The surface this nanobody covers on its target, a DUF2188 domain-containing protein from Streptomyces, spans a helix, a neighbouring stretch of strand and an adjoining loop. It mixes hydrophobic side chains with charged ones. All structures and binding outcomes here come from computation, and none has been measured.

Target sequence: MNPTMLDSGMVRRKKEKKRPPWGIPKGIVLLATPEGWRTSVLTESGMLCGRLDVPTNTDPQEARSAAAVMVMELARDFHDTHVEVSWEPPQEPWSWTAQVTLAAESDSPSPDAEG

Starting nanobody: QVQLVESGGGLVQPGGSLRLSCVASGFTSYAFAYGSMGWFRQAPGKEREGLSRISGGSGGTTSYSDSVKGRFTISRDNAKNTVYLQMNSLKPEDTAVYYCARYWIFDGIDPSILYWGQGTQVTVSS

In silico complex, binder last:
């Protein structure tokens, strides 16, 4: 399976034209299925769903790490936003849910509000 | 900043071999290991075409376009943040600029390509 060819004519763009139709990630659901690992990424404006591109027999901890990296990269590259992923304790042996929250700003001095 | 840098291109005779490398930098610890990596090429006057893909995770799965299947092999070394393309039985029609890319795939939309390398030229000619 080959990815679709990118638009010609772009010389040296890291970011493309429009923002994607999906918003900043807010949550992840990760499912182990007989056909592989599936993800659903809840965003501010819709969901991204698909098969996580890892081998079907990938260990659950590794699959969670891959999903977290995916979400962090998507937020950074498409929304210029740094996020953190926090996995909840699993309720089922085949399903994991994570909360995705904004990371603390670096470099900005906080107001001098000691309280 | 994430950067992908290809190397290993050059001039080779038909039937020869080349090994391309794509070294990634700027990733946080272990992040390179997750996510799809692929090789693409663009010949003069043609659209860029996908050649090969390798999945993330520890035991990557691979796929190939029909034009290179059996001749090209993708692999990755996650400890070195590097993806390789071994190209054997090269033909003049393999002449192109070769690019690596990092991306994610979702249902119902085009692959989300995050990073492209700058390319390395491969020329197959006697």
């Amino acid at each position: 399976m080959n990815p679709t060819m990118l638009d010609s004519g772009m010389v040296r763009r890291k970011k493309e034209k429009k923002r994607p139709p999906w918003g900043i990630p807010k949550g992840i659901v990760l499912l182990a299925t007989p056909e592989g690992w599936r993800t659903s990424v809840l965003t501010e404006s819709g969901m991204l769903c698909g098969r996580l591109d890892v081998p079907t027999n990938t260990d659950p901890q590794e699959a969670r790490s891959a999903a977290a990296v995916m979400v962090m990269e998507l937020a950074r590259d498409f929304h210029d936003t740094h996020v953190e992923v926090s996995w909840e304790p699993p309720q089922e042996p085949w399903s994991w849910t994570a909360q995705v929250t904004l990371a603390a700003e670096s470099d900005s001095p906080s107001p001098d509000a000691e309280g | 900043q994430v950067q992908l840098v290809e190397s290993g291109g050059g001039l080779v005779q038909p039937g020869g071999s080349l090994r391309l490398s794509c070294v990634a930098s700027g990733f946080t610890s272990y992040a390179f290991a997750y996510g799809s990596m692929g090789w693409f090429r663009q010949a003069p006057g043609k659209e860029r075409e996908g050649l090969s893909r390798i999945s993330g995770g520890s035991g990557g799965t691979t796929s190939y376009s029909d034009s290179v299947k059996g001749r090209f092999t993708i692999s990755r070394d996650n400890a070195k943040n590097t993806v390789y393309l071994q190209m054997n039985s090269l033909k003049p029609e393999d002449t192109a600029v070769y690019y690596c890319a990092r991306y994610w795939i979702f249902d119902g939309i085009d692959p989300s390509i995050l990073y492209w390398g700058q390319g390395t030229q491969v020329t197959v000619s006697s």

Residues are numbered sequentially along each chain, without an antibody scheme. Each step makes one change to the baseline, the best binder so far.

## Step 1: F106M

F106, in the binder's CDR3, rests against target L48, C49, M70 and L74. Per the model, F106M probably does not alter affinity, so phenylalanine stays. Methionine reaches only L48 and M70, which suggests that partial hydrophobic cover of this patch suffices.

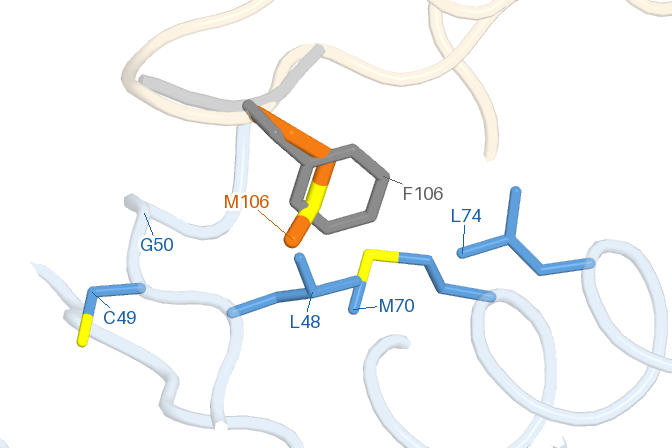
F106M near target L48, C49, M70 and L74, with the old side chain gray, the new one orange and target residues blue. These views use one predicted model apiece and draw its polar contacts as dashes; a bond that most other predictions lack is treated as absent in the text.

## Step 2: R102Y

R102 in CDR3 forms a salt bridge with E73 on the target helix. Relative to the baseline, R102Y greatly weakens the predicted association and is dropped. No reliable bound arrangement emerges, so the new contacts are unknown. A likely cause is that neutral tyrosine cannot replace the charge pairing.

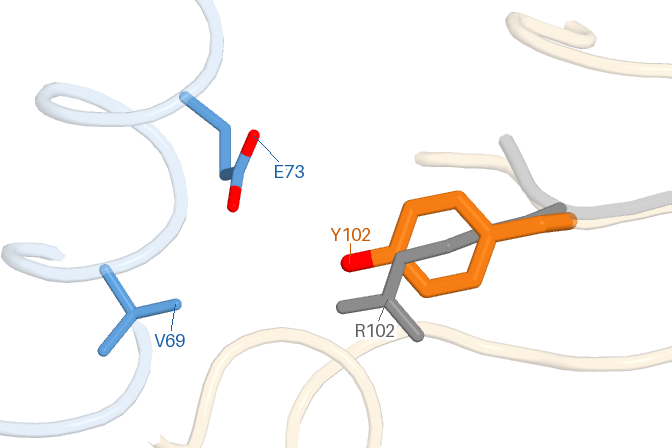
R102Y with target V69 and E73.

## Step 3: D110S

D110 in CDR3 has no lasting contact with the target. The D110S variant's computed affinity seems about the same as the baseline's, and aspartate remains. Serine makes no steady contact either, and a new touch between binder R53 and target M1 brings no evident benefit.

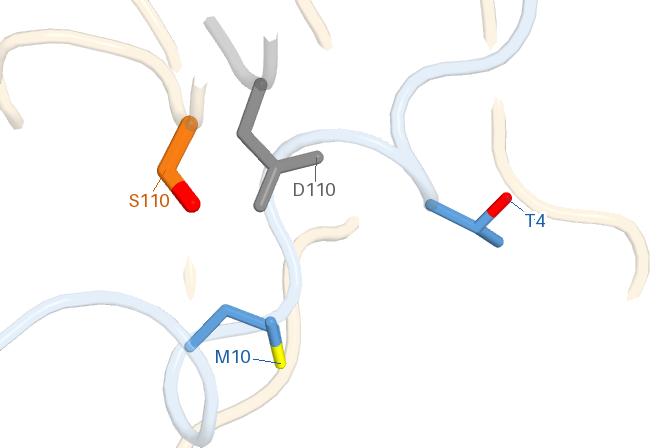
D110S with target T4 and M10.

## Step 4: L114N

L114 in CDR3 lies against target E73 and F78. The model suggests that L114N leaves affinity much as it is, so the baseline stands. Asparagine only grazes target V11, while binder I105 gains a backbone hydrogen bond to target R51. The loss and gain may cancel, or both may matter little.

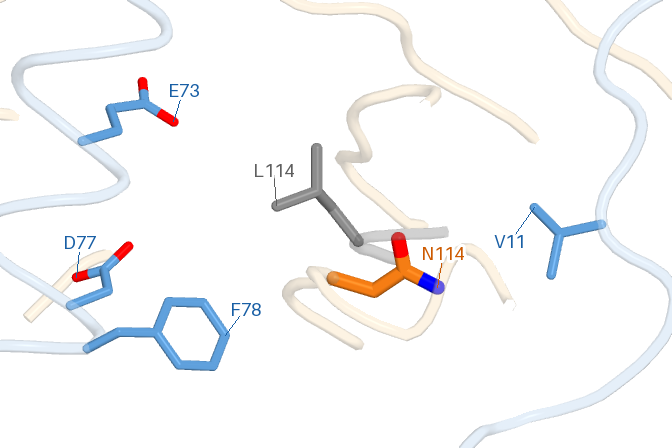
L114N with target V11, E73, D77 and F78.

## Step 5: G60E

G60 in CDR2 just brushes P55 in the target loop. G60E makes little difference to the modelled association and is not kept. Glutamate is equally peripheral, and binder S58 loses its hydrogen bonds to target E62, which therefore look dispensable.

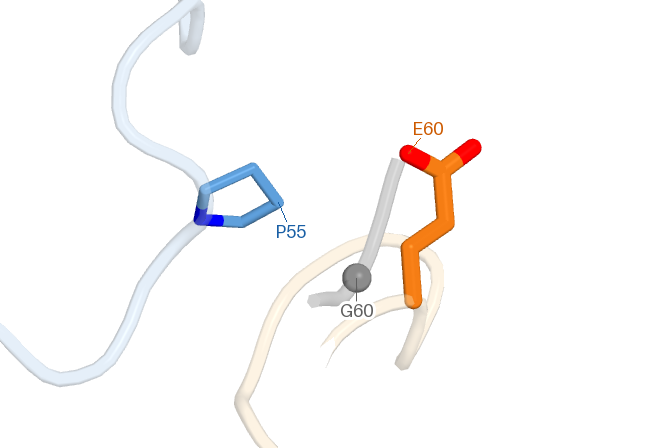
G60E with target P55.

## Step 6: F106I

Isoleucine now replaces the binder's F106, which covers target L48, C49, M70 and L74. The variant's predicted affinity appears level with the baseline's, so F106 stays. Isoleucine contacts only L74, and binder D107 loses its salt bridge to target R38. As with methionine, the patch seems tolerant of different hydrophobic shapes.

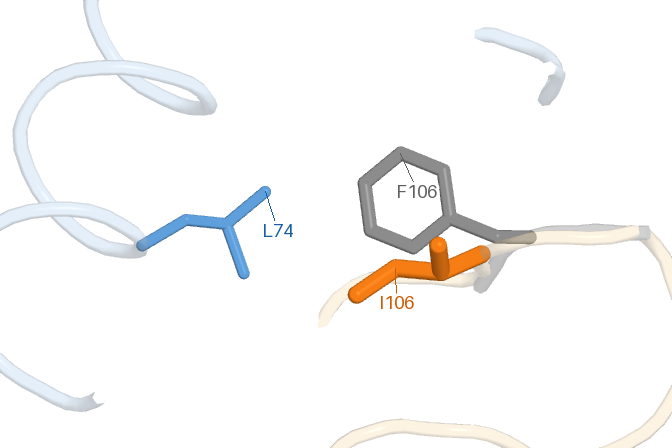
F106I with target L74, the old binder overlaid on the new pose.

## Step 7: G56R

G56 in CDR2 makes a backbone-to-backbone hydrogen bond with target D53. Per the model, G56R probably lowers affinity sharply, and it is discarded. The binder can no longer be placed with confidence. Glycine presumably permits a close approach or a loop shape that bulky arginine cannot match.

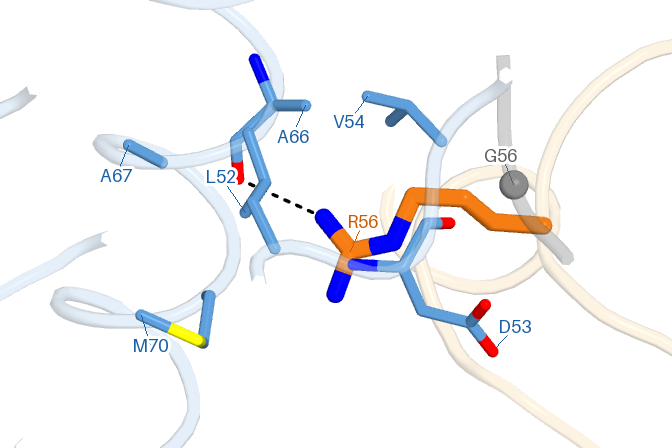
G56R with target L52, D53, V54, A66, A67 and M70.

## Step 8: S36R

S36 in CDR1 sits against target D53 and hydrogen bonds to it. Relative to the baseline, S36R leaves the predicted association about unchanged, so serine stays. Arginine forms a salt bridge with D53, but binder R53 loses its own, and binder W104 parts from target V69. One charge pair apparently just replaces another.

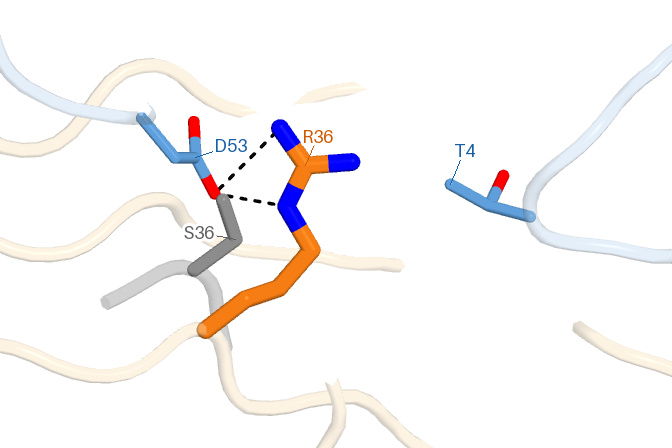
S36R with target T4 and D53.

## Step 9: G60Y

The binder's G60, in glancing contact with target P55, becomes tyrosine. This variant's computed affinity is seemingly higher, and it becomes the baseline. Tyrosine still only skims P55, but the binder shifts, and its I105 gains packing and a backbone hydrogen bond with target R51. The benefit may be indirect, although that bond also appears in step 4 without a gain, so the explanation is incomplete.

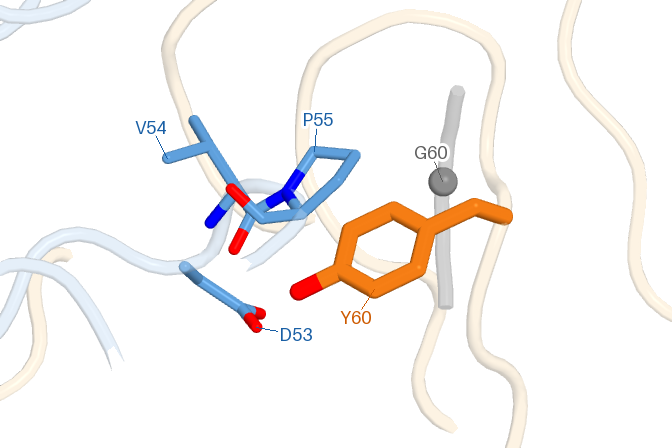
G60Y with target D53, V54 and P55.

## Step 10: G57M

G57 in CDR2 makes no consistent contact with the target. According to the model, G57M probably boosts affinity, and it joins G60Y in the baseline. Methionine settles against target V54, T58 and E62, while binder Y34 gains a hydrogen bond to E62. The flexible, nonpolar side chain plausibly fills unused space between the target's loop and helix.

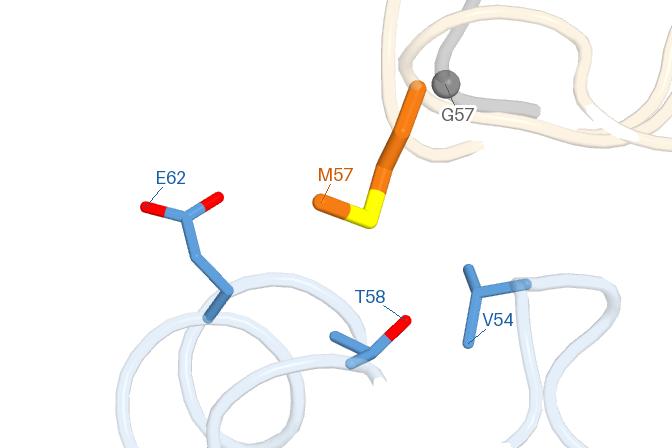
G57M with target V54, T58 and E62.

## Step 11: Y34W

Y34 in CDR1 hydrogen bonds to target E62 and lies along S65, A66 and V69 of the same helix. Y34W weakens the predicted association and is set aside. Tryptophan touches all four residues but lacks the hydrogen bond, and binder M57 loses contact with target T58 and E62. Both the missing hydroxyl and the larger ring may contribute.

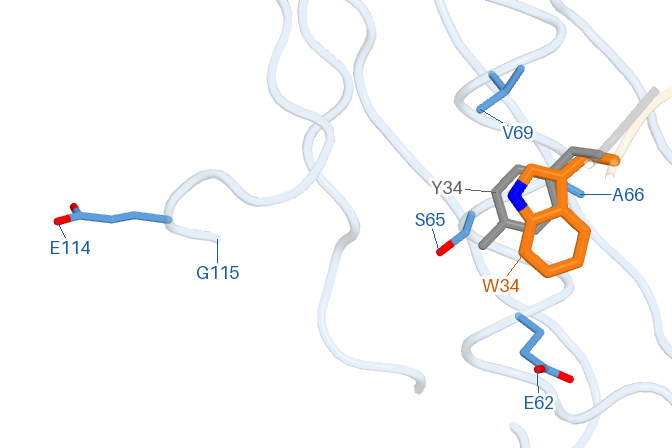
Y34W with target E62, S65, A66 and V69.

## Step 12: D107M

D107 in CDR3 forms a salt bridge with target R38, and meets target C49 through packing and a backbone hydrogen bond. The D107M variant's modelled affinity appears far lower than the baseline's, so aspartate stays. Methionine preserves both C49 contacts but loses the salt bridge. That bridge also disappears in step 6 at no clear cost, so replacing an acidic group with a nonpolar one probably costs more than this single contact.

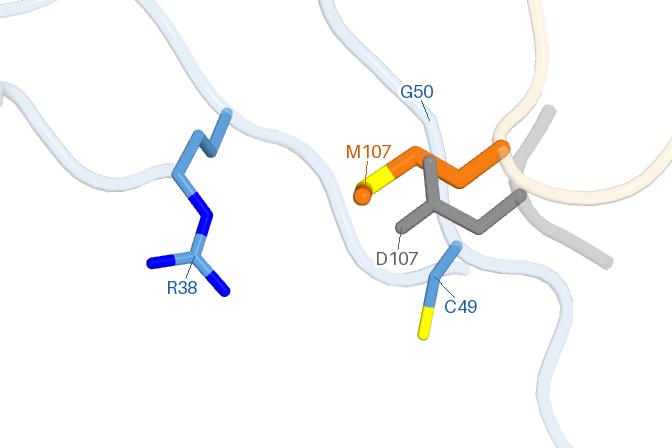
D107M with target R38, C49 and G50.

## Step 13: Y115A

Y115 in CDR3 lightly touches target E73 and D77. Per the model, Y115A probably does not alter affinity, and tyrosine is retained. Alanine has no stable contact. Binder M57 and W104 lose packing with target T58 and E73 respectively, and binder I105 loses its bond to target R51, suggesting some slack in these contacts.

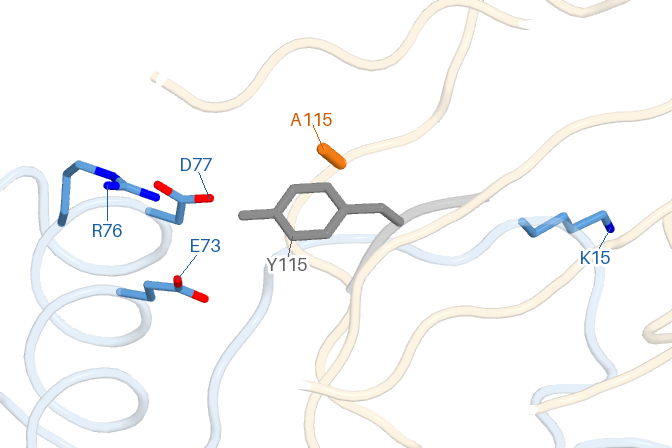
Y115A with target K15, E73, R76 and D77.

## Step 14: I54R

I54 in CDR2 scarcely reaches target D53. Relative to the baseline, I54R severely weakens the computed association and is rejected. Arginine finds no steady partner. Binder Y60 gains contacts with target D53 and V54, but binder S36 and S55 lose packing against D53, and binder A31 leaves target V69. Isoleucine may support the shape of CDR2 from within.

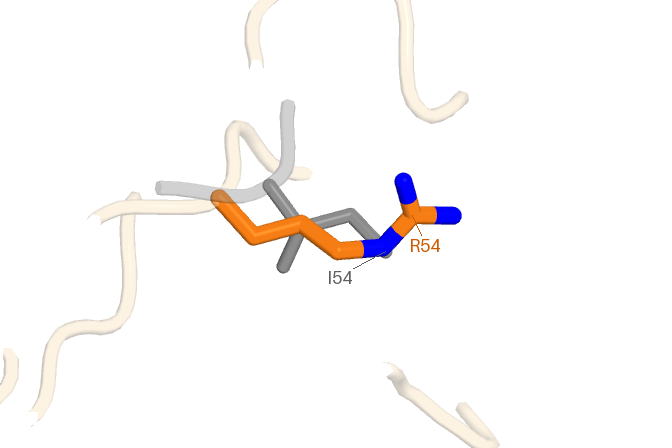
I54R, with no target residue near enough to be drawn.

## Step 15: S36F

The binder's S36, hydrogen bonded to target D53, now becomes phenylalanine. The variant's predicted affinity seems much lower, and the baseline holds. The ring touches D53 but cannot hydrogen bond to it. D53 also loses its salt bridge with binder R53 and its packing with binder S55, while its backbone pairing with binder G56 gives way to a different hydrogen bond. Since arginine is tolerated here, the likely problem is rigid, nonpolar bulk beside a charge, more than size alone.

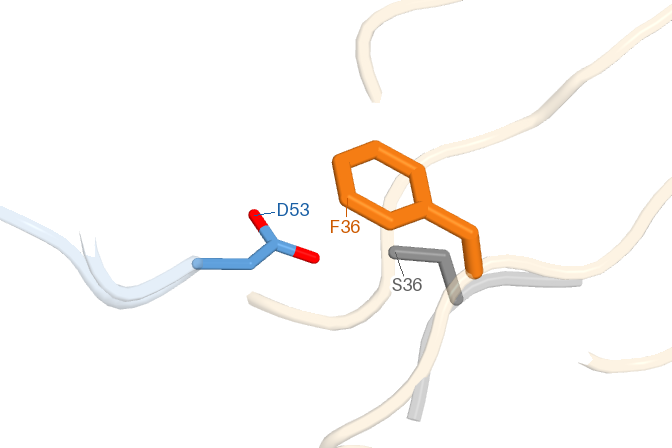
S36F with target D53.

## Step 16: Y103F

Y103 in CDR3 makes marginal contact with target L6. The model indicates that Y103F probably leaves affinity about the same, so it is not adopted. Phenylalanine has no persistent contact, and the hydroxyl seems unimportant. Binder M57 and I105 again let go of target T58 and R51 without evident penalty.

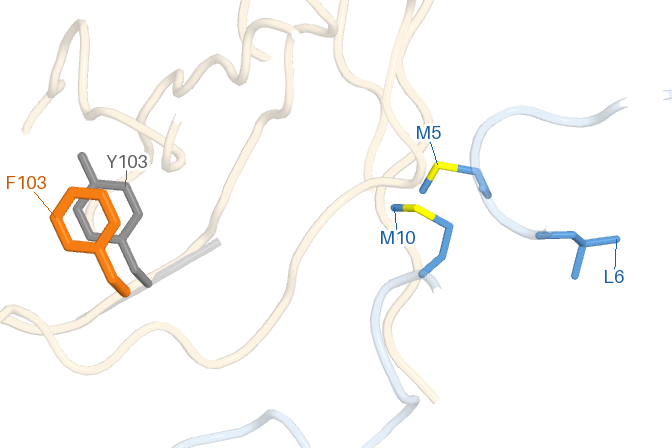
Y103F with target M5, L6 and M10.

## Step 17: L114V

In the current baseline, binder L114 leans on target E73 and D77. L114V strengthens the predicted association and is carried forward. Valine only brushes target F78, so direct contacts do not explain the gain. Given that asparagine brings no benefit on the earlier baseline, a compact, nonpolar side chain may help CDR3 settle.

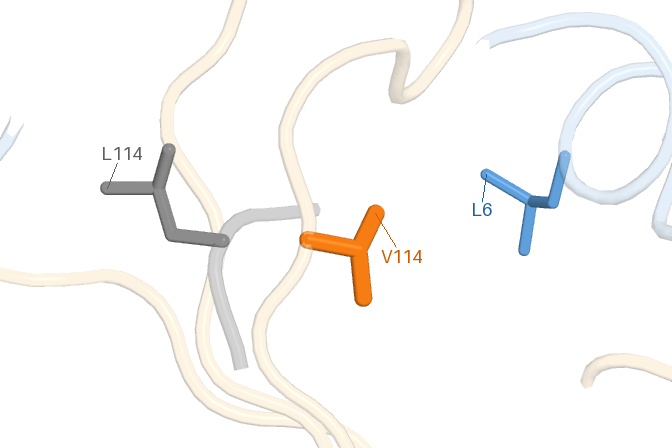
L114V with target L6, the old binder overlaid on the new pose.

## What the predictions favor

The best design combines G57M, G60Y and L114V, and is predicted to bind far better than the starting nanobody.

Final sequence: QVQLVESGGGLVQPGGSLRLSCVASGFTSYAFAYGSMGWFRQAPGKEREGLSRISGMSGYTTSYSDSVKGRFTISRDNAKNTVYLQMNSLKPEDTAVYYCARYWIFDGIDPSIVYWGQGTQVTVSS

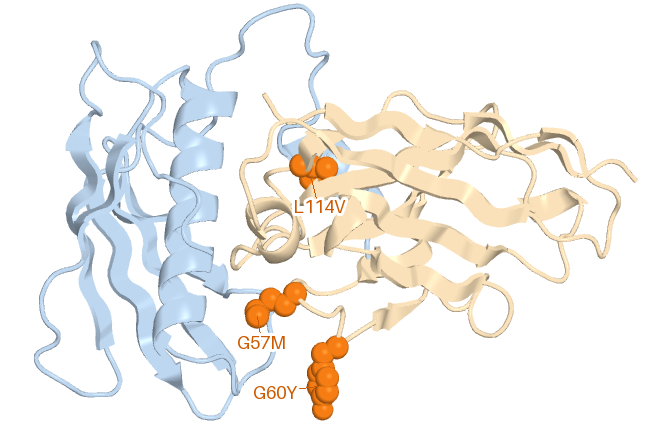
The whole final complex, with the target pale blue, the binder pale orange and the side chains changed from the start as orange spheres.

The predictions favor complementary partners for the target's charges: binder R102 for target E73, binder D107 near target R38, and a polar group at binder position 36 for target D53. Around that aspartate they also favor keeping the binder's G56 and I54, probably to preserve a close backbone fit.

Along the target helix, binder Y34 and W104 combine packing with hydrogen bonds, although W104 itself is never varied. Binder position 106 covers a hydrophobic patch and accepts phenylalanine, methionine or isoleucine. The modelled gains come from methionine at binder position 57, which adds packing, and from tyrosine at 60 and valine at 114, whose roles are less clear.

By the same predictions, a binder should avoid trading the charges at 102 and 107 for neutral bulk, placing arginine at 54 or 56, putting phenylalanine at 36, or enlarging Y34 to tryptophan.